# Reading a Nanobody Interface, One Substitution at a Time

The target is a bacterial nuclear transport factor 2 family protein, possibly one domain of a longer chain.

Target sequence: MNHFIQLLEEELLSADVRQSREKMDQFLSADFFEFGSSGKTYDKKSVLENLRQLELKNSQIADFTIVVEEESLVICSYRLLLNSFPHSFRSSVWCNNNDEWQMRFHQASKID

Starting nanobody, numbered sequentially along the chain: QVQLVESGGGSVQAGGSLRLSCAASGVLSDFLYIGWFRQAPGKQREFVAAILMGKGKPYYADSVKGRFTITRDNAKNTMYLQMDSLKPEDTAVYYCNARELSEYRGSQYYWGQGTQVTVSS

The two are predicted to dock like this:
């Protein structure tokens, strides 16, 4: 299972998913929450109510690492690049419920 | 409704090659990826390779990088896994897998019934 969670992270970065309430809802667990790069906290409701309508940037995942891997739990980390420049460190917790992997937690830390 | 059917498994000596196929029946319009997992007896199912449906970008587990190549024929709704330089450790049942994310059907994972690959030393 070394890299399939990276596929899911890549899809979450796409404009098609990020701008769709229905697709975002399906990617996030009911109790999802995150710490944004600005230091603000968001839960699933606030993410779905404030969908990003940003122009698609050339985003890339670098240094993707599986920190913990269990049958129904994956913790991963990576660097996010925008237009090939470092933007933030990212970590995520993914949980598998009934063969459905959903993001339970996400944290972004801005790279200075 | 989507069904995935694998073919191309078999027995081969170490160092040999096999090509697996996964034929999809049905509409794949909302699929995120299509790929392969494998499971050896007594072990957990593990990721092998996948293609993202939008950009066609391939991904490989570290254990198969450089030896396996995943490709897709869009016209035939068929995915292929070329397996070269096979090792006994590659012995497993190989499963075709896809994830659909549909606004009407929700999130669904599809699995084939599996095809056996056996690599003897």
């Amino acid at each position: 299972m070394n890299h399939f969670i990276q596929l899911l992270e890549e899809e979450l970065l796409s404009a098609d998913v990020r701008q769709s309430r229905e697709k975002m809802d399906q990617f996030l667990s009911a109790d999802f929450f995150e710490f944004g790069s600005s230091g603000k906290t968001y839960d699933k409701k606030s993410v779905l109510e404030n969908l990003r309508q940003l122009e698609l940037k050339n985003s890339q995942i670098a240094d993707f690492t599986i920190v913990v891997e269990e049958e129904s739990l994956v913790i991963c980390s990576y660097r996010l690049l925008l237009n090939s420049f470092p933007h933030s460190f990212r970590s995520s917790v993914w949980c598998n419920n009934n063969d459905e992997w959903q993001m339970r937690f996400h944290q972004a830390s801005k790279i200075d | 409704q989507v069904q995935l059917v694998e073919s191309g498994g078999g027995s081969v000596q170490a160092g040999g090659s096999l090509r697996l196929s996964c034929a999809a029946s049905g509409v794949l319009s909302d699929f995120l990826y299509i790929g392969w997992f494998r499971q050896a007896p007594g072990k957990q199912r593990e990721f092998v390779a996948a293609i993202l449906m939008g950009k066609g970008k391939p991904y490989y587990a570290d254990s198969v990088k450089g030896r396996f190549t995943i490709t897709r024929d869009n016209a035939k709704n068929t995915m292929y896994l070329q397996m070269d330089s096979l090792k006994p450790e590659d012995t497993a049942v190989y499963y075709c897998n896809a994830r659909e994310l549909s606004e009407y059907r929700g999130s669904q994972y599809y699995w084939g019934q599996g095809t056996q690959v056996t690599v003897s030393s």

Every structure and every binding outcome described here is computed by a model; none has been measured.

## 1. Y109V

The first substitution replaces a tyrosine in the binder's CDR3 with valine. Predicted binding is greatly reduced, so the parent, here the starting design, stays as it is.

In the parent, Y109 lies against the target's D99 and E100, and its side chain hydrogen-bonds to the backbone of the target's W101. Valine is smaller and has no hydroxyl, so it cannot make that hydrogen bond. This probably contributes to the loss, although the model does not place V109 reliably enough to show what it touches instead.

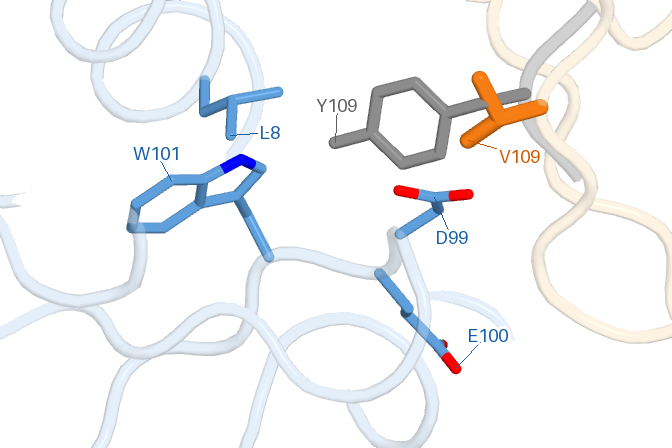
Close-up of Y109V, with the old side chain in gray, the new one in orange and the target's L8, D99, E100 and W101 in blue. Throughout, dashed lines are the polar contacts of just the one model drawn; the discussion ignores those that don't recur across predictions.

## 2. S107G

Next, the CDR3 serine at 107 becomes glycine, again in the starting design. Predicted binding is greatly reduced, and the parent is kept.

S107 does two jobs in the parent. Its backbone hydrogen-bonds to the target's Q26, on a helix, and its side chain hydrogen-bonds to and packs against E100, on a strand. Glycine has no side chain, so the link to E100 must go, which is a likely part of the cost. Whether the backbone bond survives is unclear, because the new position is uncertain.

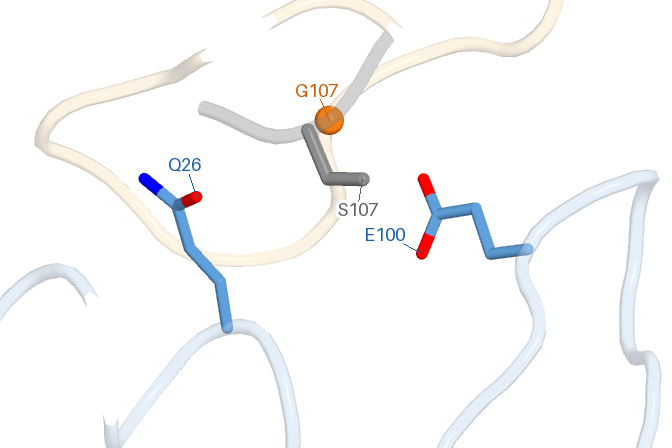
Close-up of S107G with the target's Q26 and E100.

## 3. E103Y + Y109R

Two CDR3 residues change together: a glutamate becomes tyrosine and a tyrosine becomes arginine. Predicted binding is again much reduced, and neither substitution is carried forward.

The parent's E103 packs against the target's E22, with two negative charges close together. Removing that clash looks sensible on paper. The same variant, however, gives up Y109 and its contacts with D99, E100 and the backbone of W101. An arginine could in principle pair with those acids, but the model shows no dependable arrangement in which it does. Since the two changes came together, neither can be blamed alone.

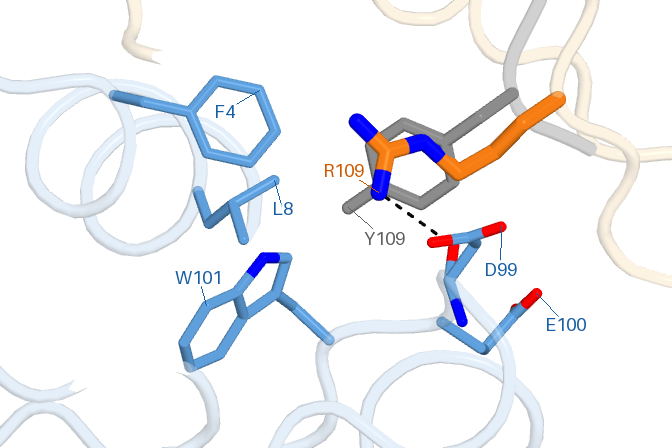
Close-up of Y109R with the target's F4, L8, D99, E100 and W101.

## 4. G106R

Here a CDR3 glycine becomes arginine, the only change to the parent. Predicted binding is reduced, plainly but less severely than in the steps before, and the glycine stays.

G106 makes only marginal contact with the target's Q26, so little is lost directly. The likelier difficulty is size: a long, charged side chain has to fit where there was none. The model does not settle on a position for it, so this remains an inference.

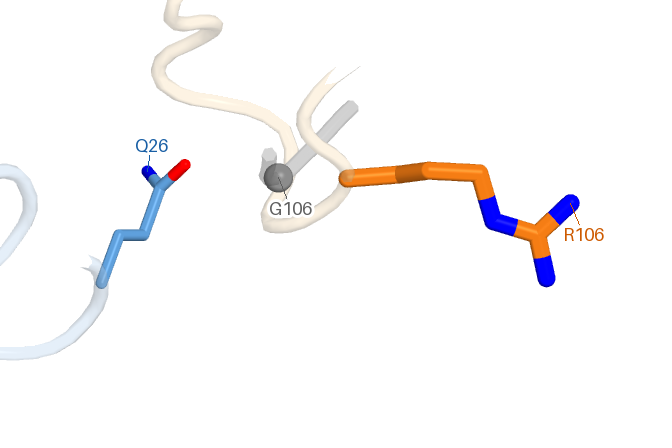
Close-up of G106R with the target's Q26.

## 5. L52Y + Y109K

This pair joins a CDR2 change, leucine to tyrosine, to a CDR3 change, tyrosine to lysine. Predicted binding is greatly reduced; the parent is unchanged.

L52 packs against the target's L7, a greasy contact on a helix. Y109 holds D99, E100 and the backbone of W101. Tyrosine at 52 is bulkier than leucine, and lysine at 109 lacks the aromatic ring. Either could disturb its contact, but the pair does not show which matters more, and the new contacts are not resolved.

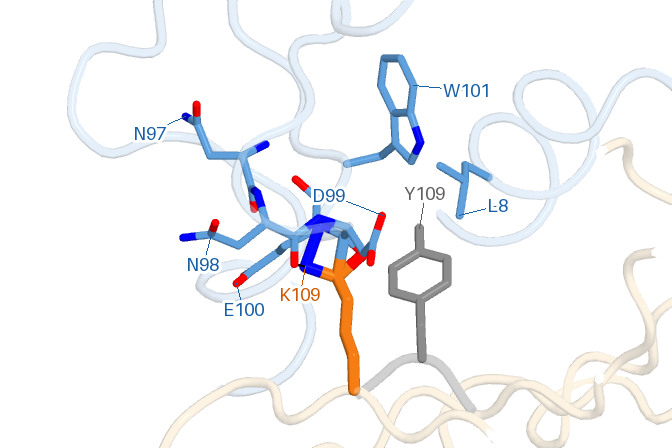
Close-up of Y109K with the target's L8, N97, N98, D99, E100 and W101.

## 6. L32I + S102T + E103D

Three mild substitutions are made together, one in CDR1 and two in CDR3. Each keeps the general character of the residue it replaces, yet predicted binding is much reduced, and all three are dropped.

In the parent, L32 packs against the target's E11 and F27, the backbone of S102 hydrogen-bonds to Q26, and E103 sits against E22 despite the matching charge. Similar chemistry does not guarantee a similar fit, but the contacts do not explain so large a loss, nor do they point to one of the three.

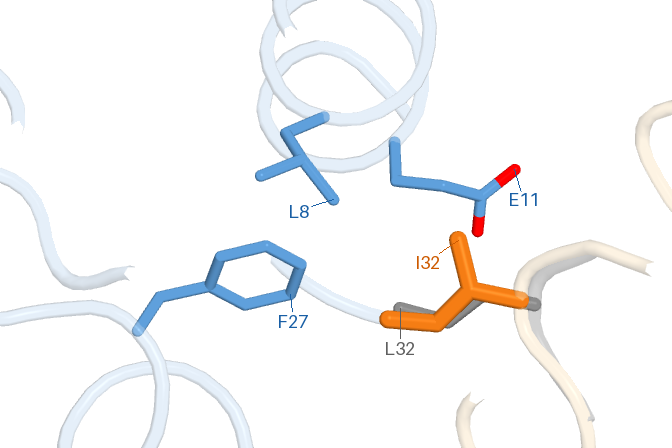
Close-up of L32I, laid onto the earlier design's pose, with the target's L8, E11 and F27.

## 7. L52A + L101T + S102H

This variant trims a CDR2 leucine to alanine, turns a CDR3 leucine into threonine and puts histidine in place of the neighboring serine. Predicted binding is greatly reduced, and the parent stands.

Both leucines work at the interface: L52 against the target's L7, and L101 against K23, Q26 and F27. Alanine is smaller than leucine and threonine is more polar, so a loss of greasy contact is a reasonable partial explanation. S102 contributes a backbone hydrogen bond to Q26, which histidine could in principle also make. The three effects cannot be separated.

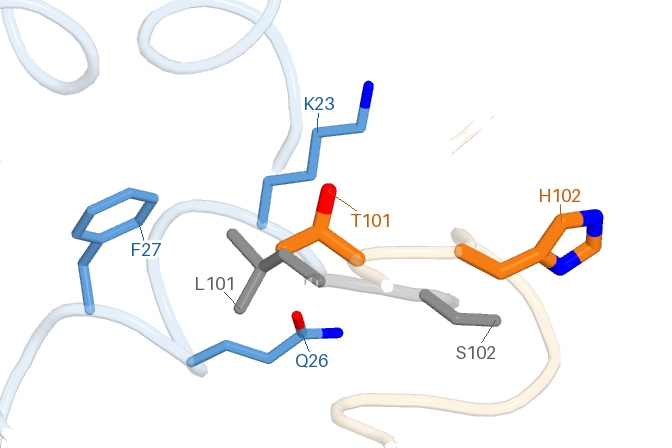
Close-up of L101T and S102H with the target's K23, Q26 and F27.

## 8. L52D

Now position 52 is changed alone, from leucine to aspartate. Predicted binding is greatly reduced, and L52 is retained.

This is a cleaner test than the earlier changes here. L52 packs against the target's L7, and aspartate replaces that greasy side chain with a short, negative one. The nearby helix also carries E10 and E11, so an added acid probably meets repulsion as well as losing the hydrophobic contact. The variant's own contacts are too uncertain to confirm this.

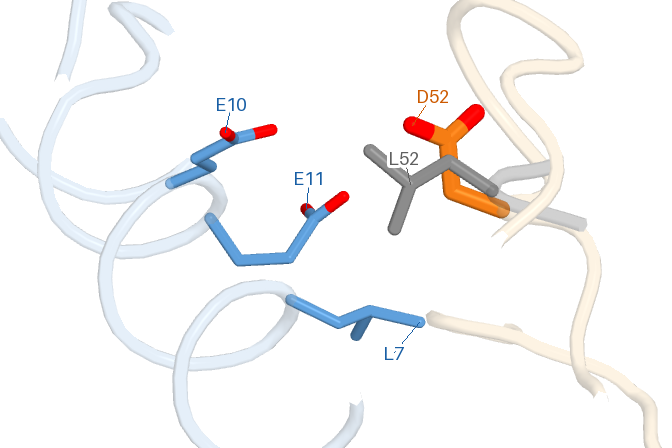
Close-up of L52D with the target's L7, E10 and E11.

## 9. R99L + Y109I

Two CDR3 residues with polar groups become aliphatic. Predicted binding is much reduced, and the parent keeps both originals.

The side chains of R99 and Y109 each hydrogen-bond to the backbone of the target's W101, and Y109 also packs against D99 and E100. Leucine and isoleucine cannot make side-chain hydrogen bonds, so losing both anchors on one strand is a plausible cause. How the loss divides between them is unknown.

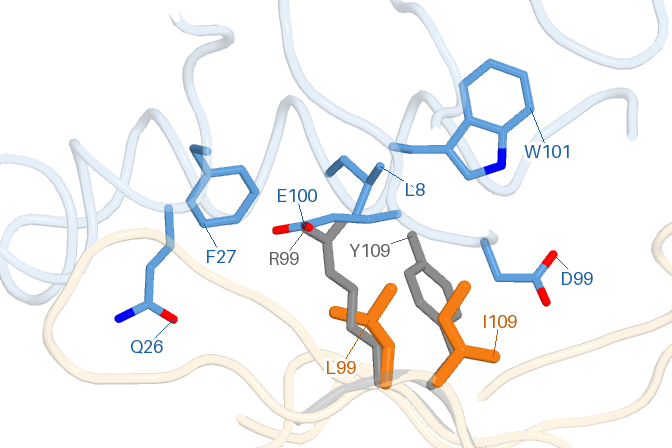
Close-up of Y109I and R99L, laid onto the earlier design's pose, with the target's L8, Q26, F27, D99, E100 and W101.

## 10. L52D + G106R + Y109V

Three substitutions already seen singly are now combined in the starting design. Predicted binding is improved, although each one alone reduced it. All three are carried forward into a new parent.

The contacts rearrange. D52 sits near the target's E11, an unfavorable pairing of like charges. R106 forms a salt bridge with D25, and V109 still packs against D99 but loses the hydrogen bond to W101. Elsewhere, R99 gains a salt bridge with E100, L32 reaches L7, Q44 packs on E71, and E103 no longer crowds E22. The new pairings of arginine with acid probably help, but credit belongs to the combination, not to any one member.

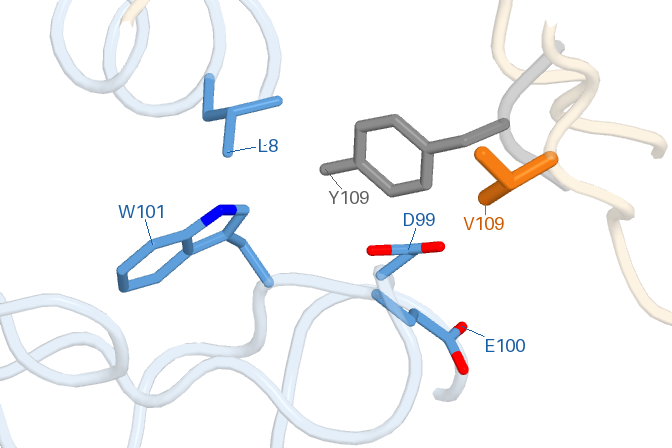
Close-up of Y109V with the target's L8, D99, E100 and W101.

## 11. Y33W + Y59L + R105L

Working from the new parent, this step changes a tyrosine in CDR1, another in CDR2 and an arginine in CDR3. Predicted binding is greatly reduced, so none is kept.

Y33 packs against the target's F4 and L7. Y59 packs against Q6, L7 and E10 and also hydrogen-bonds to E10. R105 makes only slight contact with E22 and Q26. Leucine at 59 cannot keep the hydrogen bond, which may account for part of the drop; the shares of the other two remain unknown.

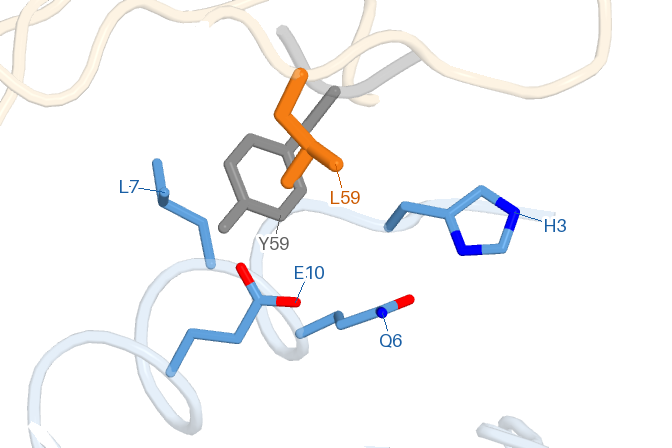
Close-up of Y59L with the target's H3, Q6, L7 and E10.

## 12. L32K + S107T

A CDR1 leucine becomes lysine and a CDR3 serine becomes threonine. Predicted binding is greatly reduced, and the parent is untouched.

L32 now packs against the target's L7, E11 and F27. Lysine could be drawn to E11, but it brings a charge beside L7 and F27, which may be the poorer bargain. S107 hydrogen-bonds to Q26 through both backbone and side chain; threonine keeps a hydroxyl but adds bulk. The test does not separate the two changes.

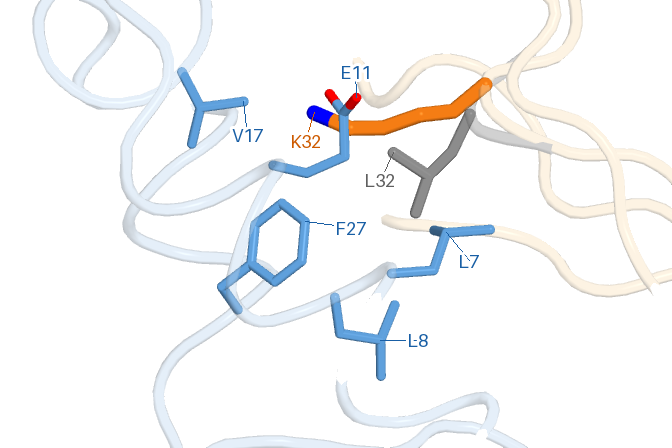
Close-up of L32K, laid onto the earlier design's pose, with the target's L7, L8, E11, V17 and F27.

## 13. Y33R + K57Y + L101I

This trio spans all three CDRs. Predicted binding is much reduced, and the parent carries on unchanged.

Y33 packs against the target's F4 and L7, K57 forms a salt bridge with E10, and L101 packs against K23, Q26 and F27. Tyrosine at 57 has no positive charge, so that salt bridge cannot persist, a likely contributor. Arginine at 33 also puts charge against greasy neighbors, while leucine to isoleucine is only a change of shape. Their separate effects are not known.

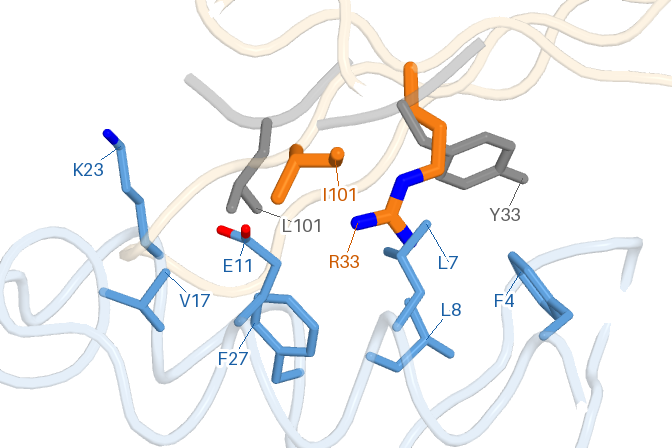
Close-up of L101I and Y33R, laid onto the earlier design's pose, with the target's F4, L7, L8, E11, V17, K23 and F27.

## 14. L32Y + S107Y

Tyrosine is placed at both 32 and 107. Predicted binding is greatly reduced, and both original residues remain.

L32 fits against the target's L7, E11 and F27, and S107 makes its two hydrogen bonds to Q26. Tyrosine is much larger than serine and larger than leucine, so crowding is a reasonable suspicion at either site. No trustworthy placement shows where it would occur.

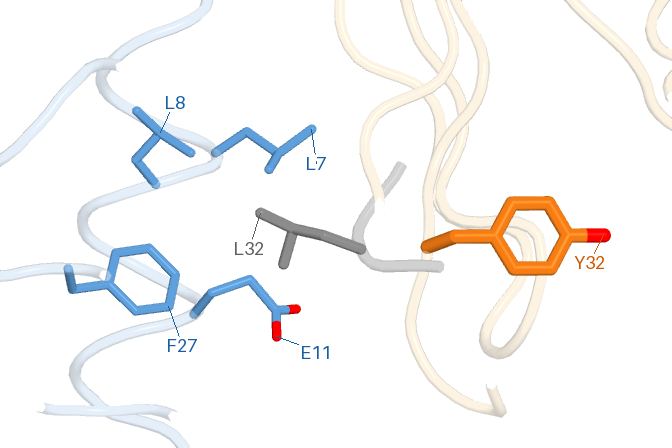
Close-up of L32Y, laid onto the earlier design's pose, with the target's L7, L8, E11 and F27.

## 15. S107G

Serine 107 becomes glycine once more, this time in the changed parent. Predicted binding is improved, the reverse of the result in the starting design, and G107 is carried forward.

The backbone hydrogen bond to the target's Q26 survives; only the side-chain bond to Q26 disappears. In the starting design, the serine's side chain held E100 instead, whereas in this parent R99 already pairs with E100. That may be why the serine has become dispensable. The wider lesson is that a substitution's value depends on its surroundings.

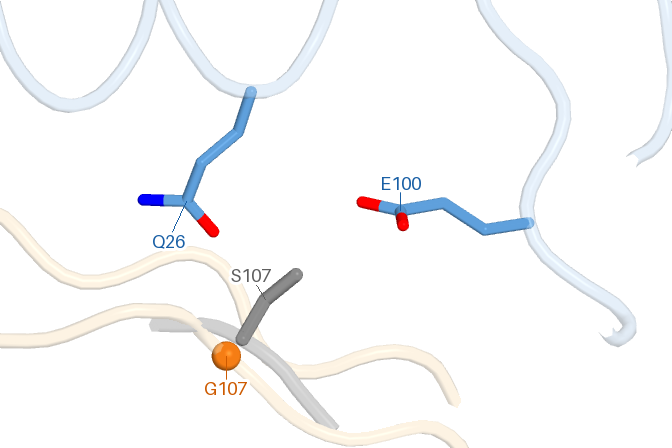
Close-up of S107G with the target's Q26 and E100.

## 16. R106G

This substitution returns position 106 to its original glycine. Predicted binding is greatly reduced, and R106 stays.

In the current parent, R106 packs against the target's Q26 and forms a salt bridge with E100. Glycine can do neither with a side chain, so losing that charge pairing is the likely reason. Arginine was a poor change here in the starting design, yet the present design depends on it.

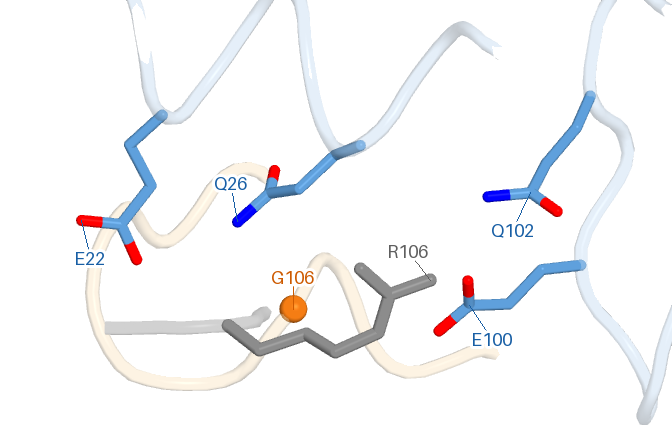
Close-up of R106G with the target's E22, Q26, E100 and Q102.

## 17. I34M + G56D

One substitution falls in CDR1 and the other in CDR2. Predicted binding is improved, and both join the parent.

Neither residue has a lasting contact with the target, before or after. The visible differences are elsewhere: D52 now packs against the target's E11, and Q44 loses a hydrogen bond to E71. These small shifts do not explain the gain, and nothing shows whether one substitution or both produce it.

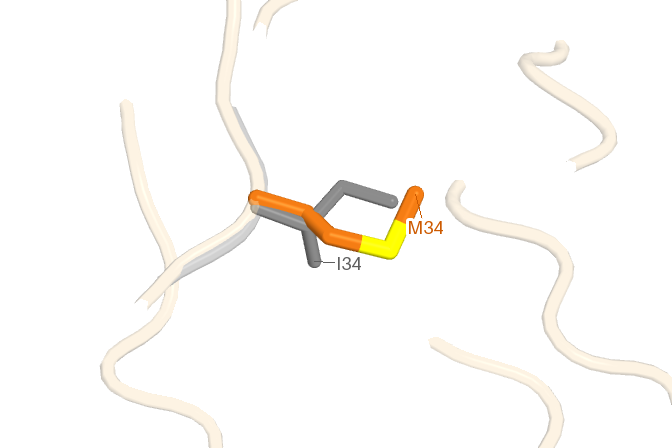
Close-up of I34M, with no target residue near enough to be drawn.

## 18. R105G

Finally, a CDR3 arginine becomes glycine. Predicted binding is greatly reduced, so R105 is retained.

R105 contacts the target through a backbone hydrogen bond to Q26. Glycine has a backbone too, so the bond is not ruled out by chemistry. Glycine is more flexible, however, and may hold this part of the loop less firmly.

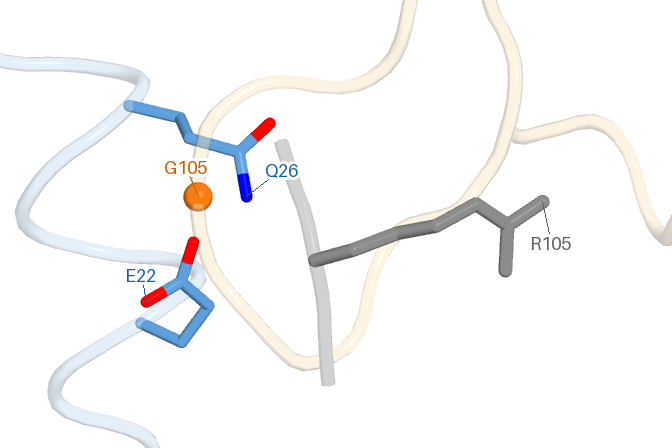
Close-up of R105G, laid onto the earlier design's pose, with the target's E22 and Q26.

## The final design

The best design is the parent after I34M + G56D. It also carries L52D, G106R, Y109V and S107G, and its predicted binding is greatly improved over the start.

Final sequence: QVQLVESGGGSVQAGGSLRLSCAASGVLSDFLYMGWFRQAPGKQREFVAAIDMGKDKPYYADSVKGRFTITRDNAKNTMYLQMDSLKPEDTAVYYCNARELSEYRRGQVYWGQGTQVTVSS

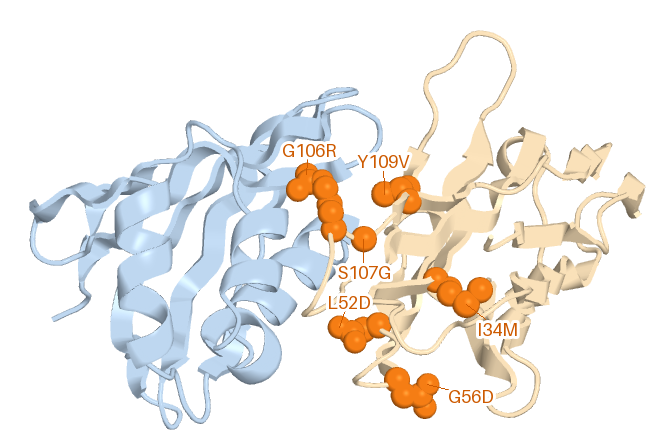
The whole final complex, with the target pale blue, the binder pale orange and the side chains that differ from the start shown as orange spheres.

## What this target wants from a binder

The predictions favor a binder that meets a greasy, acidic helical face with matching chemistry. Y33 covers the target's F4 and L7, L101 covers F27 and its neighbors, and L32 lies beside E11. Keeping these side chains is the cautious choice: every replacement tried was unfavorable, though always alongside other changes.

Positive charge suits the target's acids. K57 pairs with E10, while R99 and R106 pair with E100. The evidence is clearest for R106, whose removal alone was costly in the evolved design. Y59 adds a hydrogen bond to E10 and is also worth keeping, with less certainty.

The CDR3 loop needs its backbone close to Q26, where S102, R105, R106's neighbor G107 and the loop's shape all matter. Glycine is favored at 107 once the arginines are in place, but not at 105.

Positions 52 and 109 depend on context. Aspartate and valine there were harmful singly in the starting design, yet belong to the successful combination. D52 still sits near E11, so it is tolerated rather than shown to be ideal.

The predictions advise against removing the arginine at 106, loosening position 105, or assuming that a mild substitution is safe. They also favor retesting a failed substitution when its surroundings change.